Side-chain swaps in a minibinder against an EthD domain-containing protein

The starting design is an 86-residue helical minibinder that lays its first helix across an EthD domain-containing protein, while its third helix reaches a neighboring loop. All structures and binding effects here are model predictions, and experiments might show otherwise.

Target sequence: MYMVAFCYPNGEARKFDYEHLVNRHLPLGVGLTHKHLEIKPLKIVAYFPVHGPNNKEDSSPYSAITNVYFEKKEEAEKFLGLFDVEEAARLLSEDFPNYTPGPPSVLMARVTEITDMDALVDQFVQTQ

Starting binder: QEEKESRRRFRRRILKFVILYFEALLRKAWREAREKGENTDELDELMREFRALSKDARKGDEGAEERLRELFYRIMRFVFEREKRQ

Predicted starting complex, target first:
């Protein structure tokens, strides 16, 4: 499993618009990805920080993080090429200023999920 | 090698993404100024500089890319200060 992360910056006067991201931009992005690339993400997980590490106002380095997941590396790489499609580049770029105070930092990563916490506890107990 | 080519392709796509964001931001600010009958001389200068640097940066000119990244901060401040007055 692979993912592409969009880490949106904080703005000083302009706040990130979470409702616009979820209700307007994500349907636009997924729709254009499906229309032009014939792929769909497995899932999208949006992270909206509540506090920075010191529990101080605006101490988080990001106002939002959006992780877009794909089964195969080739799909994630194809997804990164969406901005090479003229219609998608135009429609997505025109929408950015409506919800984000600045451009995101973007990364691609291989994903490993660890879901069985009891197994990890058992491993620790066995090595005591 | 394939890894070097892949990293270069990824970097170019990220740069294009950022360029498109600032282009949209500048065009929105320009349209709003025109609708209000405000002077656009500063915006016109920013847009000309932005287009010139973006063209050279897309061709792989590293000096143009560095100056473009500096211009991004100037654009952000300009638009932010303008929104603050309104």
């Amino acid at each position: 499993m692979y993912m592409v992360a969009f880490c949106y910056p904080n703005g000083e006067a302009r706040k990130f618009d979470y409702e616009h991201l979820v209700n307007r931009h994500l349907p636009l992005g997924v729709g254009l990805t499906h229309k032009h690339l014939e792929i769909k993400p497995l899932k999208i997980v949006a992270y909206f920080p509540v506090h920075g590490p010191n529990n101080k106002e605006d101490s988080s380095p990001y106002s939002a993080i959006t992780n877009v997941y794909f089964e195969k590396k080739e799909e994630a790489e194809k997804f990164l090429g969406l901005f090479d499609v003229e219609e998608a580049a135009r429609l997505l770029s025109e929408d950015f200023p409506n919800y984000t105070p600045g451009p995101p930092s973007v990364l691609m990563a291989r994903v490993t999920e660890i879901t069985d916490m009891d197994a990890l506890v058992d491993q620790f107990v066995q090595t005591q | 090698q394939e890894e070097k080519e892949s990293r270069r392709r990824f970097r170019r796509r990220i740069l294009k993404f950022v360029i498109l964001y600032f282009e949209a931001l500048l065009r929105k600010a320009w349209r709003e100024a025109r609708e209000k009958g405000e002077n656009t001389d500063e915006l016109d200068e920013l847009m000309r500089e932005f287009r010139a640097l973006s063209k050279d940066a897309r061709k792989g000119d590293e000096g143009a890319e560095e100056r473009l990244r500096e211009l991004f901060y100037r654009i952000m401040r300009f638009v932010f200060e303008r929104e603050k007055r309104q």

Along helix 1, binder F10, I14, F17 and L20 cover a largely nonpolar surface that includes target L80, F83, F96 and V106. Binder Y21 lies against the target loop from T100 to P103, and binder R13 and K16 pair with target D84. Each design is built from, and compared with, the best so far, called the reference.

Design 1 combines F10W, I14L, L20Y and L25K in helix 1, and its predicted grip on the target is looser than that of the start. In the reference, binder F10 rests on target L80 and L107, and binder L20 on target F83, A89 and S93. Larger aromatic groups may fit poorly at these sites, but the variant cannot be placed reliably and no single swap can be blamed.

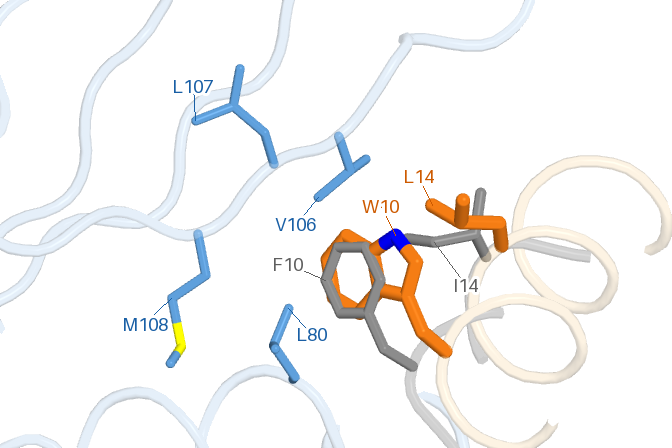
Binder swaps F10W and I14L near target L80, V106, L107 and M108, with old side chains gray, new ones orange and target residues blue. Each close-up shows one of several predicted models, with close polar atoms joined by dashes; the text follows the consensus of the predictions, so the two can differ.

Design 2 carries L20A, Y21F, A24V and L25Y, and computationally it binds less favorably than the reference. These helix 1 swaps shorten the leucine that covers target F83, remove the tyrosine hydroxyl beside the target loop and add bulk near target P97. Any of these changes could cost binding, and the bound arrangement is too uncertain to distinguish them.

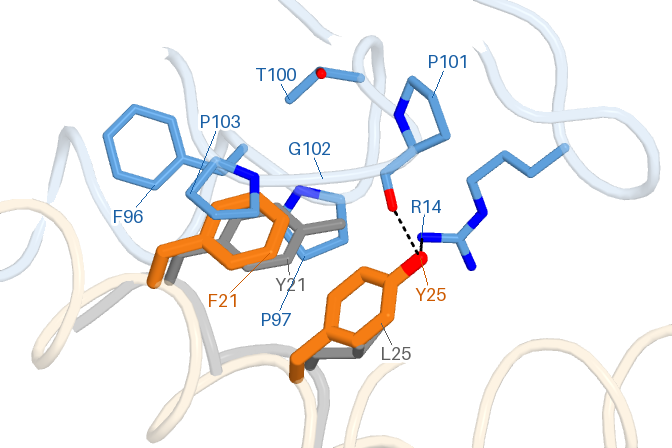
Binder swaps Y21F and L25Y with target R14, F96, P97 and T100 to P103.

Design 3, with Y21H, F22L, D56L and F72H, is likely a poorer binder than the reference. Binder Y21 and F22 both contact target P103 beforehand, whereas D56 in helix 2 and F72 in helix 3 have no lasting contact with the target. No dependable complex emerges, so the effect of each swap remains open.

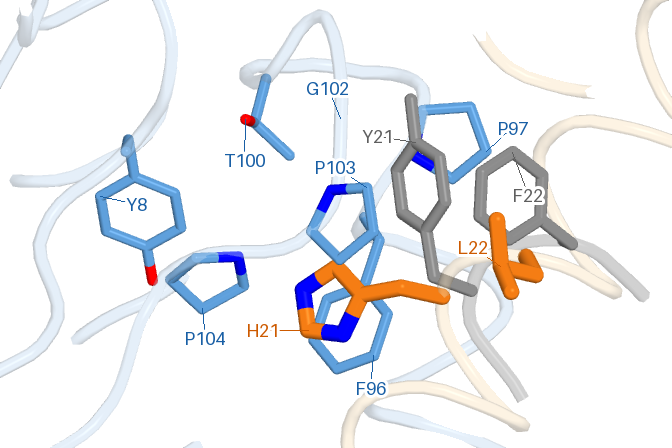
Binder swaps Y21H and F22L near target Y8, F96, P103 and P104.

Design 4 makes the single swap I14V, and its modelled grip is neither tighter nor looser than before. Both branched side chains sit against target V106, which suggests that the extra carbon of isoleucine adds little. The starting design remains the reference.

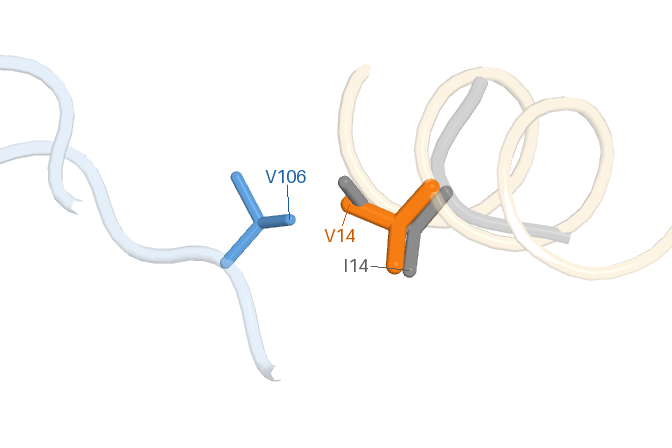
Binder swap I14V beside target V106.

Design 5 carries F17I and is computed to bind far more favorably than the reference. From the middle of helix 1, the phenylalanine reaches target F6, F83, F96, P104 and V106, whereas isoleucine keeps only F83, F96 and P104. The contacts alone do not explain the gain, although a smaller nonpolar side chain may let the helix settle more comfortably. F17I is carried forward.

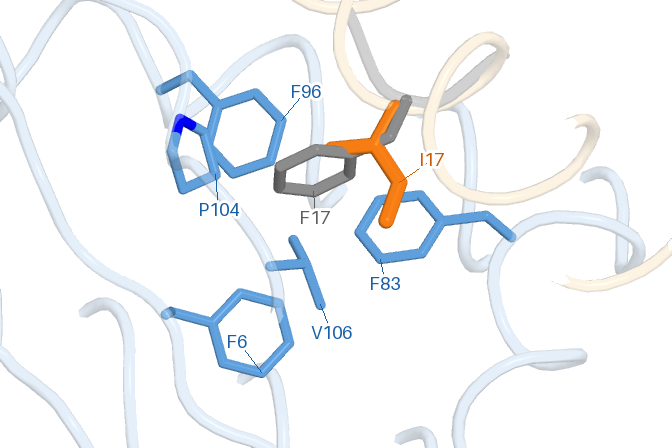
Binder swap F17I among target F6, F83, F96, P104 and V106.

Design 6, with K16R, is likely on par with the new reference. Arginine preserves the lysine's salt bridge to target D84 and its hydrogen bond to the backbone of target F83, so the two positive side chains appear interchangeable. Binder L20 gains contact with target S93 without evident benefit, and the swap is not kept.

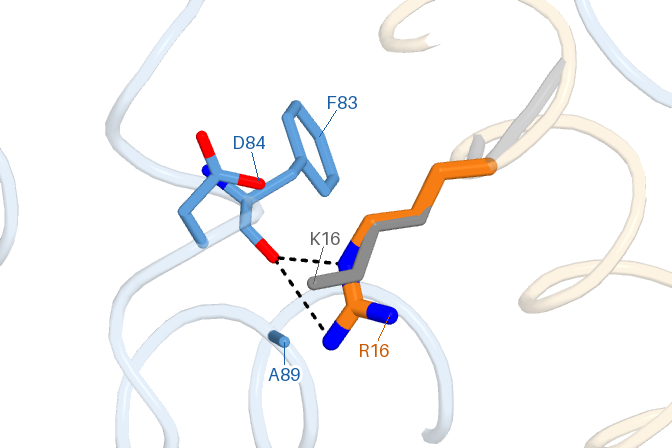
Binder swap K16R with target F83, D84 and A89.

Design 7 introduces Y21H alone, and its predicted grip is tighter than before. Tyrosine hydrogen-bonds to target R14 and to the backbone of T100, P101 and G102. Histidine gives up those bonds, stays against target F96 and P103, and adds P104. Nearby, binder K16 and L20 gain packing against target F83 and S93, respectively, while binder I17 loses target F96 and P104. A compact polar ring may fit this site well enough to outweigh the lost hydrogen bonds. Y21H joins the reference, although it was part of the poorer design 3, where it had other partners and lacked F17I.

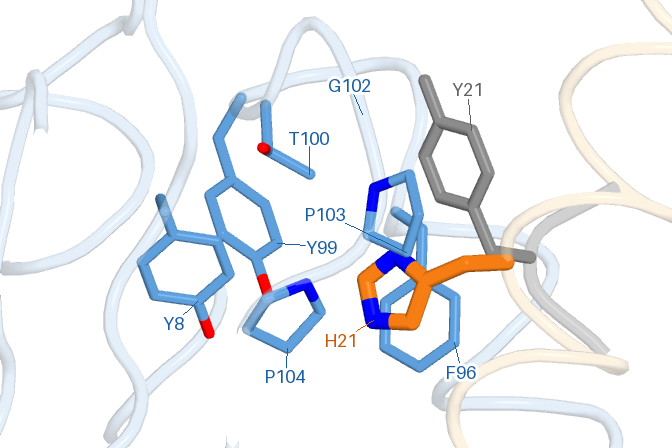
Binder swap Y21H near target F96, T100, G102, P103 and P104.

Design 8 changes the same position with H21F, and in the computation it binds less favorably than the reference. Phenylalanine returns to the tyrosine's footprint on target F96, T100, G102 and P103, with no hydroxyl to bond to the loop. Binder I17 regains target F96 and P104, but binder F10, K16 and K28 lose packing against target M108, F83 and P97, respectively. With histidine ahead of both larger rings, the site appears to prefer its size or polarity, and H21 stays.

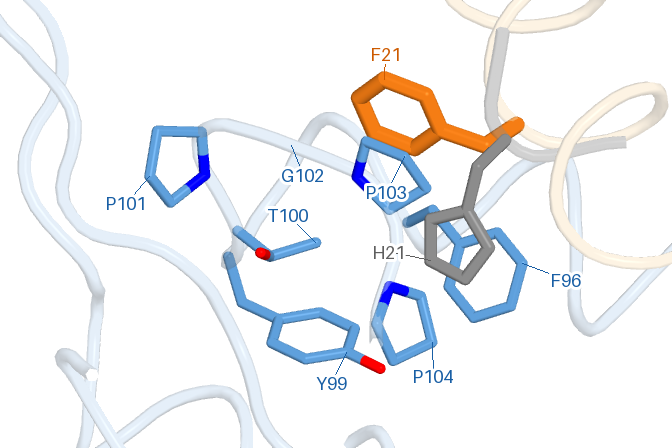
Binder swap H21F with target F96 and Y99 to P104.

Design 9, with L25F, is expected to bind more weakly than the reference. Leucine only grazes the target, whereas phenylalanine lies against target R14, P97 and T100 to G102. Meanwhile, in helix 3, binder F80 loses contact with target G11 and binder E83 loses its packing against target R14. The added ring may gain local contact at the expense of that helix, and it is not kept.

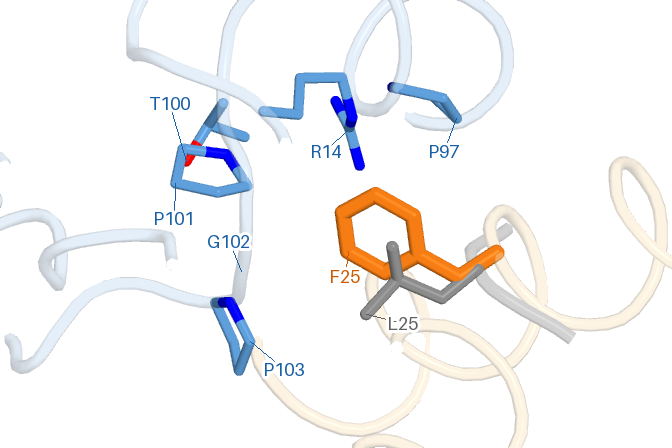
Binder swap L25F with target R14, P97 and T100 to P103.

Design 10 combines I14V, K16M, A24G and F80L, and its modelled hold on the target is tighter than before. Binder V14 keeps target V106. Methionine at position 16 stays against target F83 but gives up the backbone hydrogen bond there and the salt bridge to D84. Glycine largely vacates the alanine's contact with target P97, and in helix 3 the new leucine keeps target E12 but not G11. Binder F10 and I17 now reach target V106, and I17 also regains target P104, which suggests closer seating of helix 1. No swap can be credited individually, and all four are carried forward.

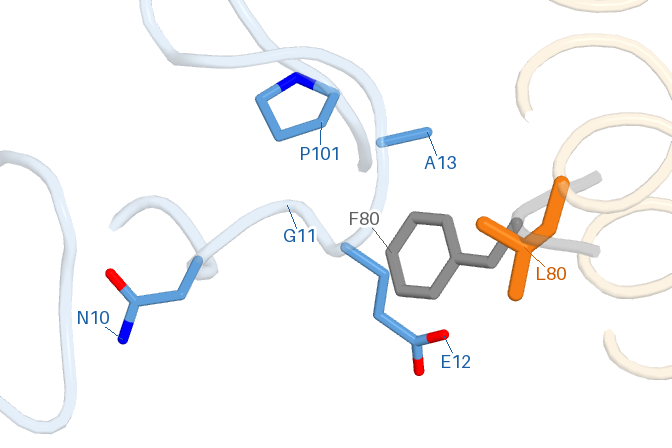
Binder swap F80L near target N10 to A13 and P101.

Design 11 carries R13L, M16F, H21F and G24W, and computationally it binds far less favorably than the reference. R13L removes the charge that pairs with target D84, while the other swaps put larger rings where the binder faces target F83, F96 and P97. Crowding is plausible, and H21F was already unfavorable alone, but there is no trustworthy bound structure to confirm a cause.

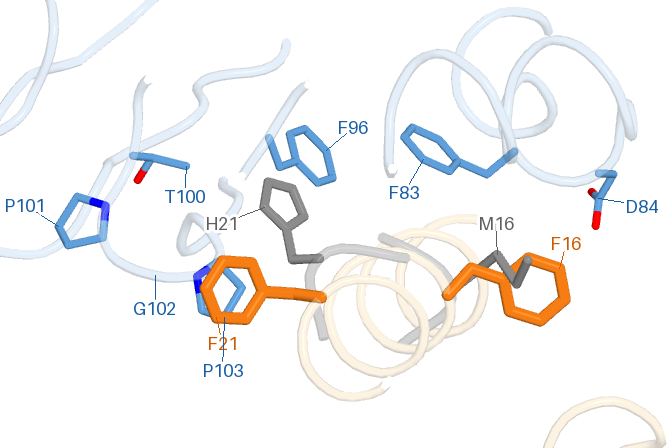
Binder swaps H21F and M16F near target F83, D84, F96 and T100 to P103.

Design 12, with V18W, L20N, F22L and E23S, is predicted to be a far poorer binder than the reference. Beforehand, binder V18 and F22 touch target P103, binder L20 covers target F83, A89, S93 and F96, and binder E23 skims S93. A polar asparagine on that mostly nonpolar patch, or a bulky tryptophan by the proline, could be costly. The variant's placement is uncertain, so both explanations are tentative.

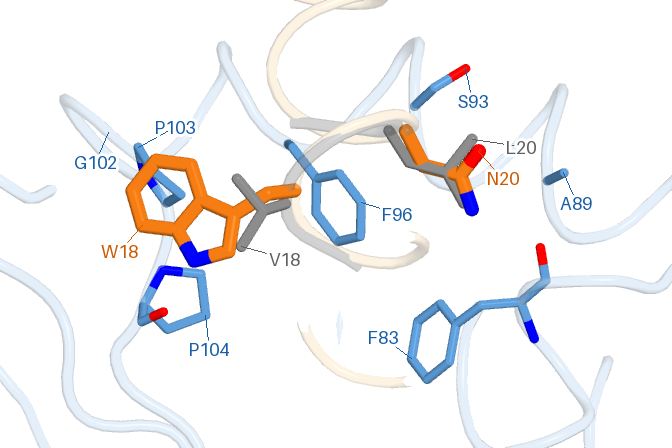
Binder swaps V18W and L20N, overlaid on the earlier design's pose, near target F83, A89, S93, F96 and P103.

Design 13 makes the swap L20F, and its predicted grip is looser than the reference's. The ring retains target F83, A89 and S93 but loses F96, while binder E23 comes to rest on target S93. The branched shape of leucine seems to match this patch better than a flat ring does, and L20 stays.

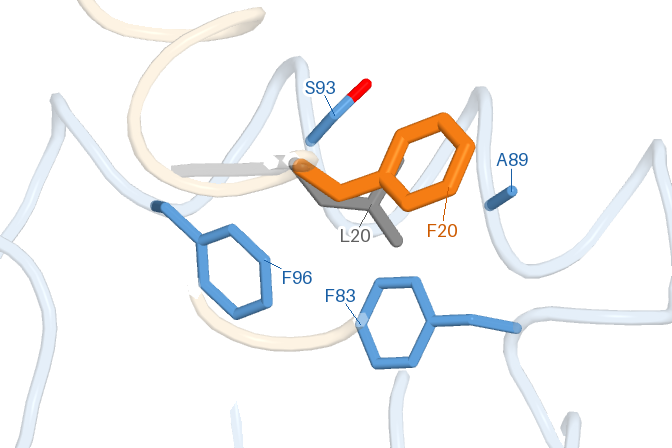
Binder swap L20F among target F83, A89, S93 and F96.

Design 14 carries F22W and is computed to bind less favorably than the reference. Either ring contacts only target P103. Binder I17 gains target F6 and binder L25 gains target P97 and P101, but the salt bridge from binder K84 to target E12 disappears. As in design 9, extra bulk on helix 1 may unsettle helix 3, and the swap is dropped.

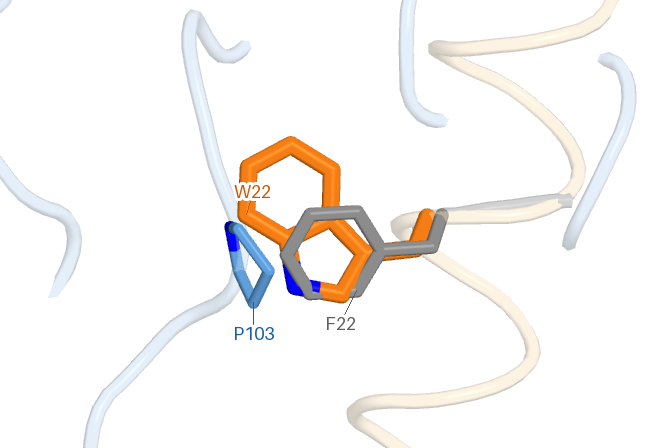
Binder swap F22W beside target P103.

Design 15, with E23Q, L25F, R27L and L80K, is likely to bind about as well as the reference. Binder Q23 forms a hydrogen bond to target S93, and binder F25 covers target P97 and T100 to G102. Binder position 27 still only brushes target E94, and the lysine at binder position 80 loses the leucine's contact with target E12. Gains and losses may cancel, and none of these swaps is kept.

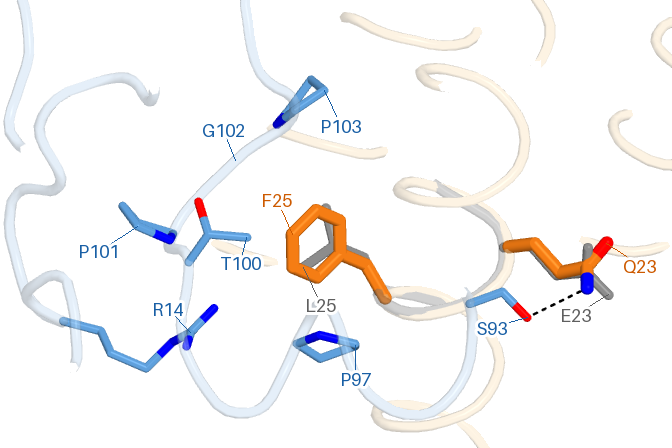
Binder swaps L25F and E23Q near target R14, S93, P97 and T100 to P103.

Design 16 introduces K55E, and its modelled grip is essentially unchanged. Neither side chain at this helix 2 position engages the target steadily, which probably explains why reversing the charge matters so little. The reference keeps K55.

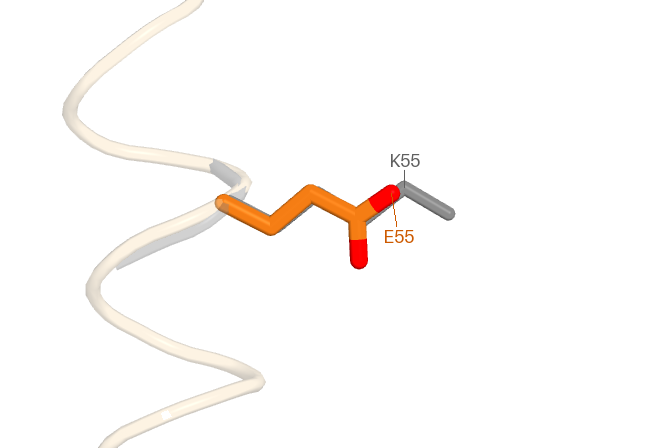
Binder swap K55E, with no target residue near enough to be drawn.

Design 17 carries G24T, and computationally it binds far less favorably than the reference. Where glycine scarcely meets the target, threonine contacts target P97 and hydrogen-bonds to the backbone of S93. Binder R13 also gains a bond to the backbone of target E77. However, binder M16 loses target F83, and binder I17 loses target P104 and V106. The added side chain may prop helix 1 away from its nonpolar partners, and it is not kept.

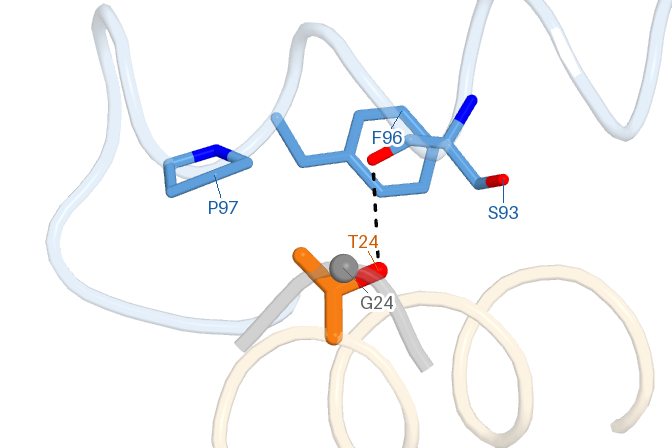
Binder swap G24T with target S93, F96 and P97.

Design 18, with G24Q, is expected to be a far poorer binder than the reference. Glutamine rests against target S93 and P97, and binder R13 again bonds to target E77, but binder F10, M16 and I17 lose target V106, F83 and P104, respectively. Glutamine generally suits helices better than threonine does, so their shared penalty points to limited space at this position.

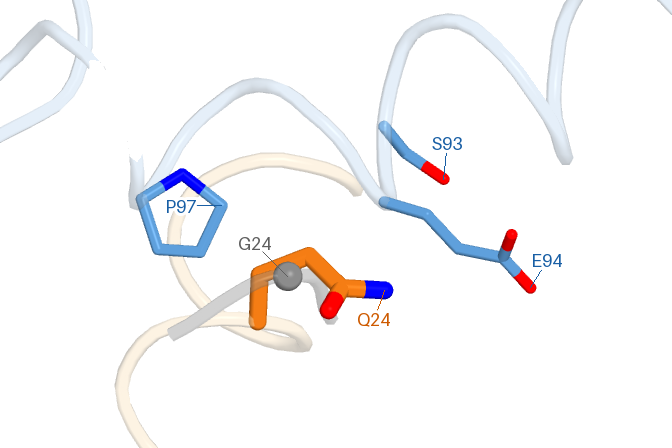
Binder swap G24Q with target S93, E94 and P97.

The best design overall is design 10, which differs from the start by I14V, K16M, F17I, Y21H, A24G and F80L. It is predicted to bind far better than the start, and its interface is modelled with confidence.

Final binder: QEEKESRRRFRRRVLMIVILHFEGLLRKAWREAREKGENTDELDELMREFRALSKDARKGDEGAEERLRELFYRIMRFVLEREKRQ

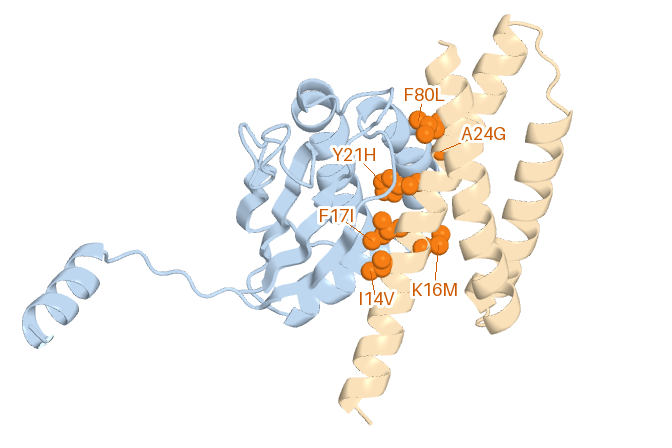
The whole final complex, with the target pale blue, the binder pale orange and side chains that differ from the start shown as orange spheres.

For this target, the predictions favor a helix that presents compact side chains to the nonpolar surface around target F83, F96 and P103 to V106. Single swaps support isoleucine over phenylalanine at binder position 17, leucine over phenylalanine at 20, histidine over tyrosine or phenylalanine at 21, and glycine over threonine or glutamine at 24. Binder F10, V14, M16, V18 and F22 complete the nonpolar face, with isoleucine serving equally well at 14. Around it, binder R13, R31, E83 and K84 form salt bridges with target D84, E94, R14 and E12, respectively, although none is tested alone. The predictions disfavor added bulk at binder positions 20, 21, 22, 25 and especially 24, where new local contacts come with lost packing elsewhere in the interface.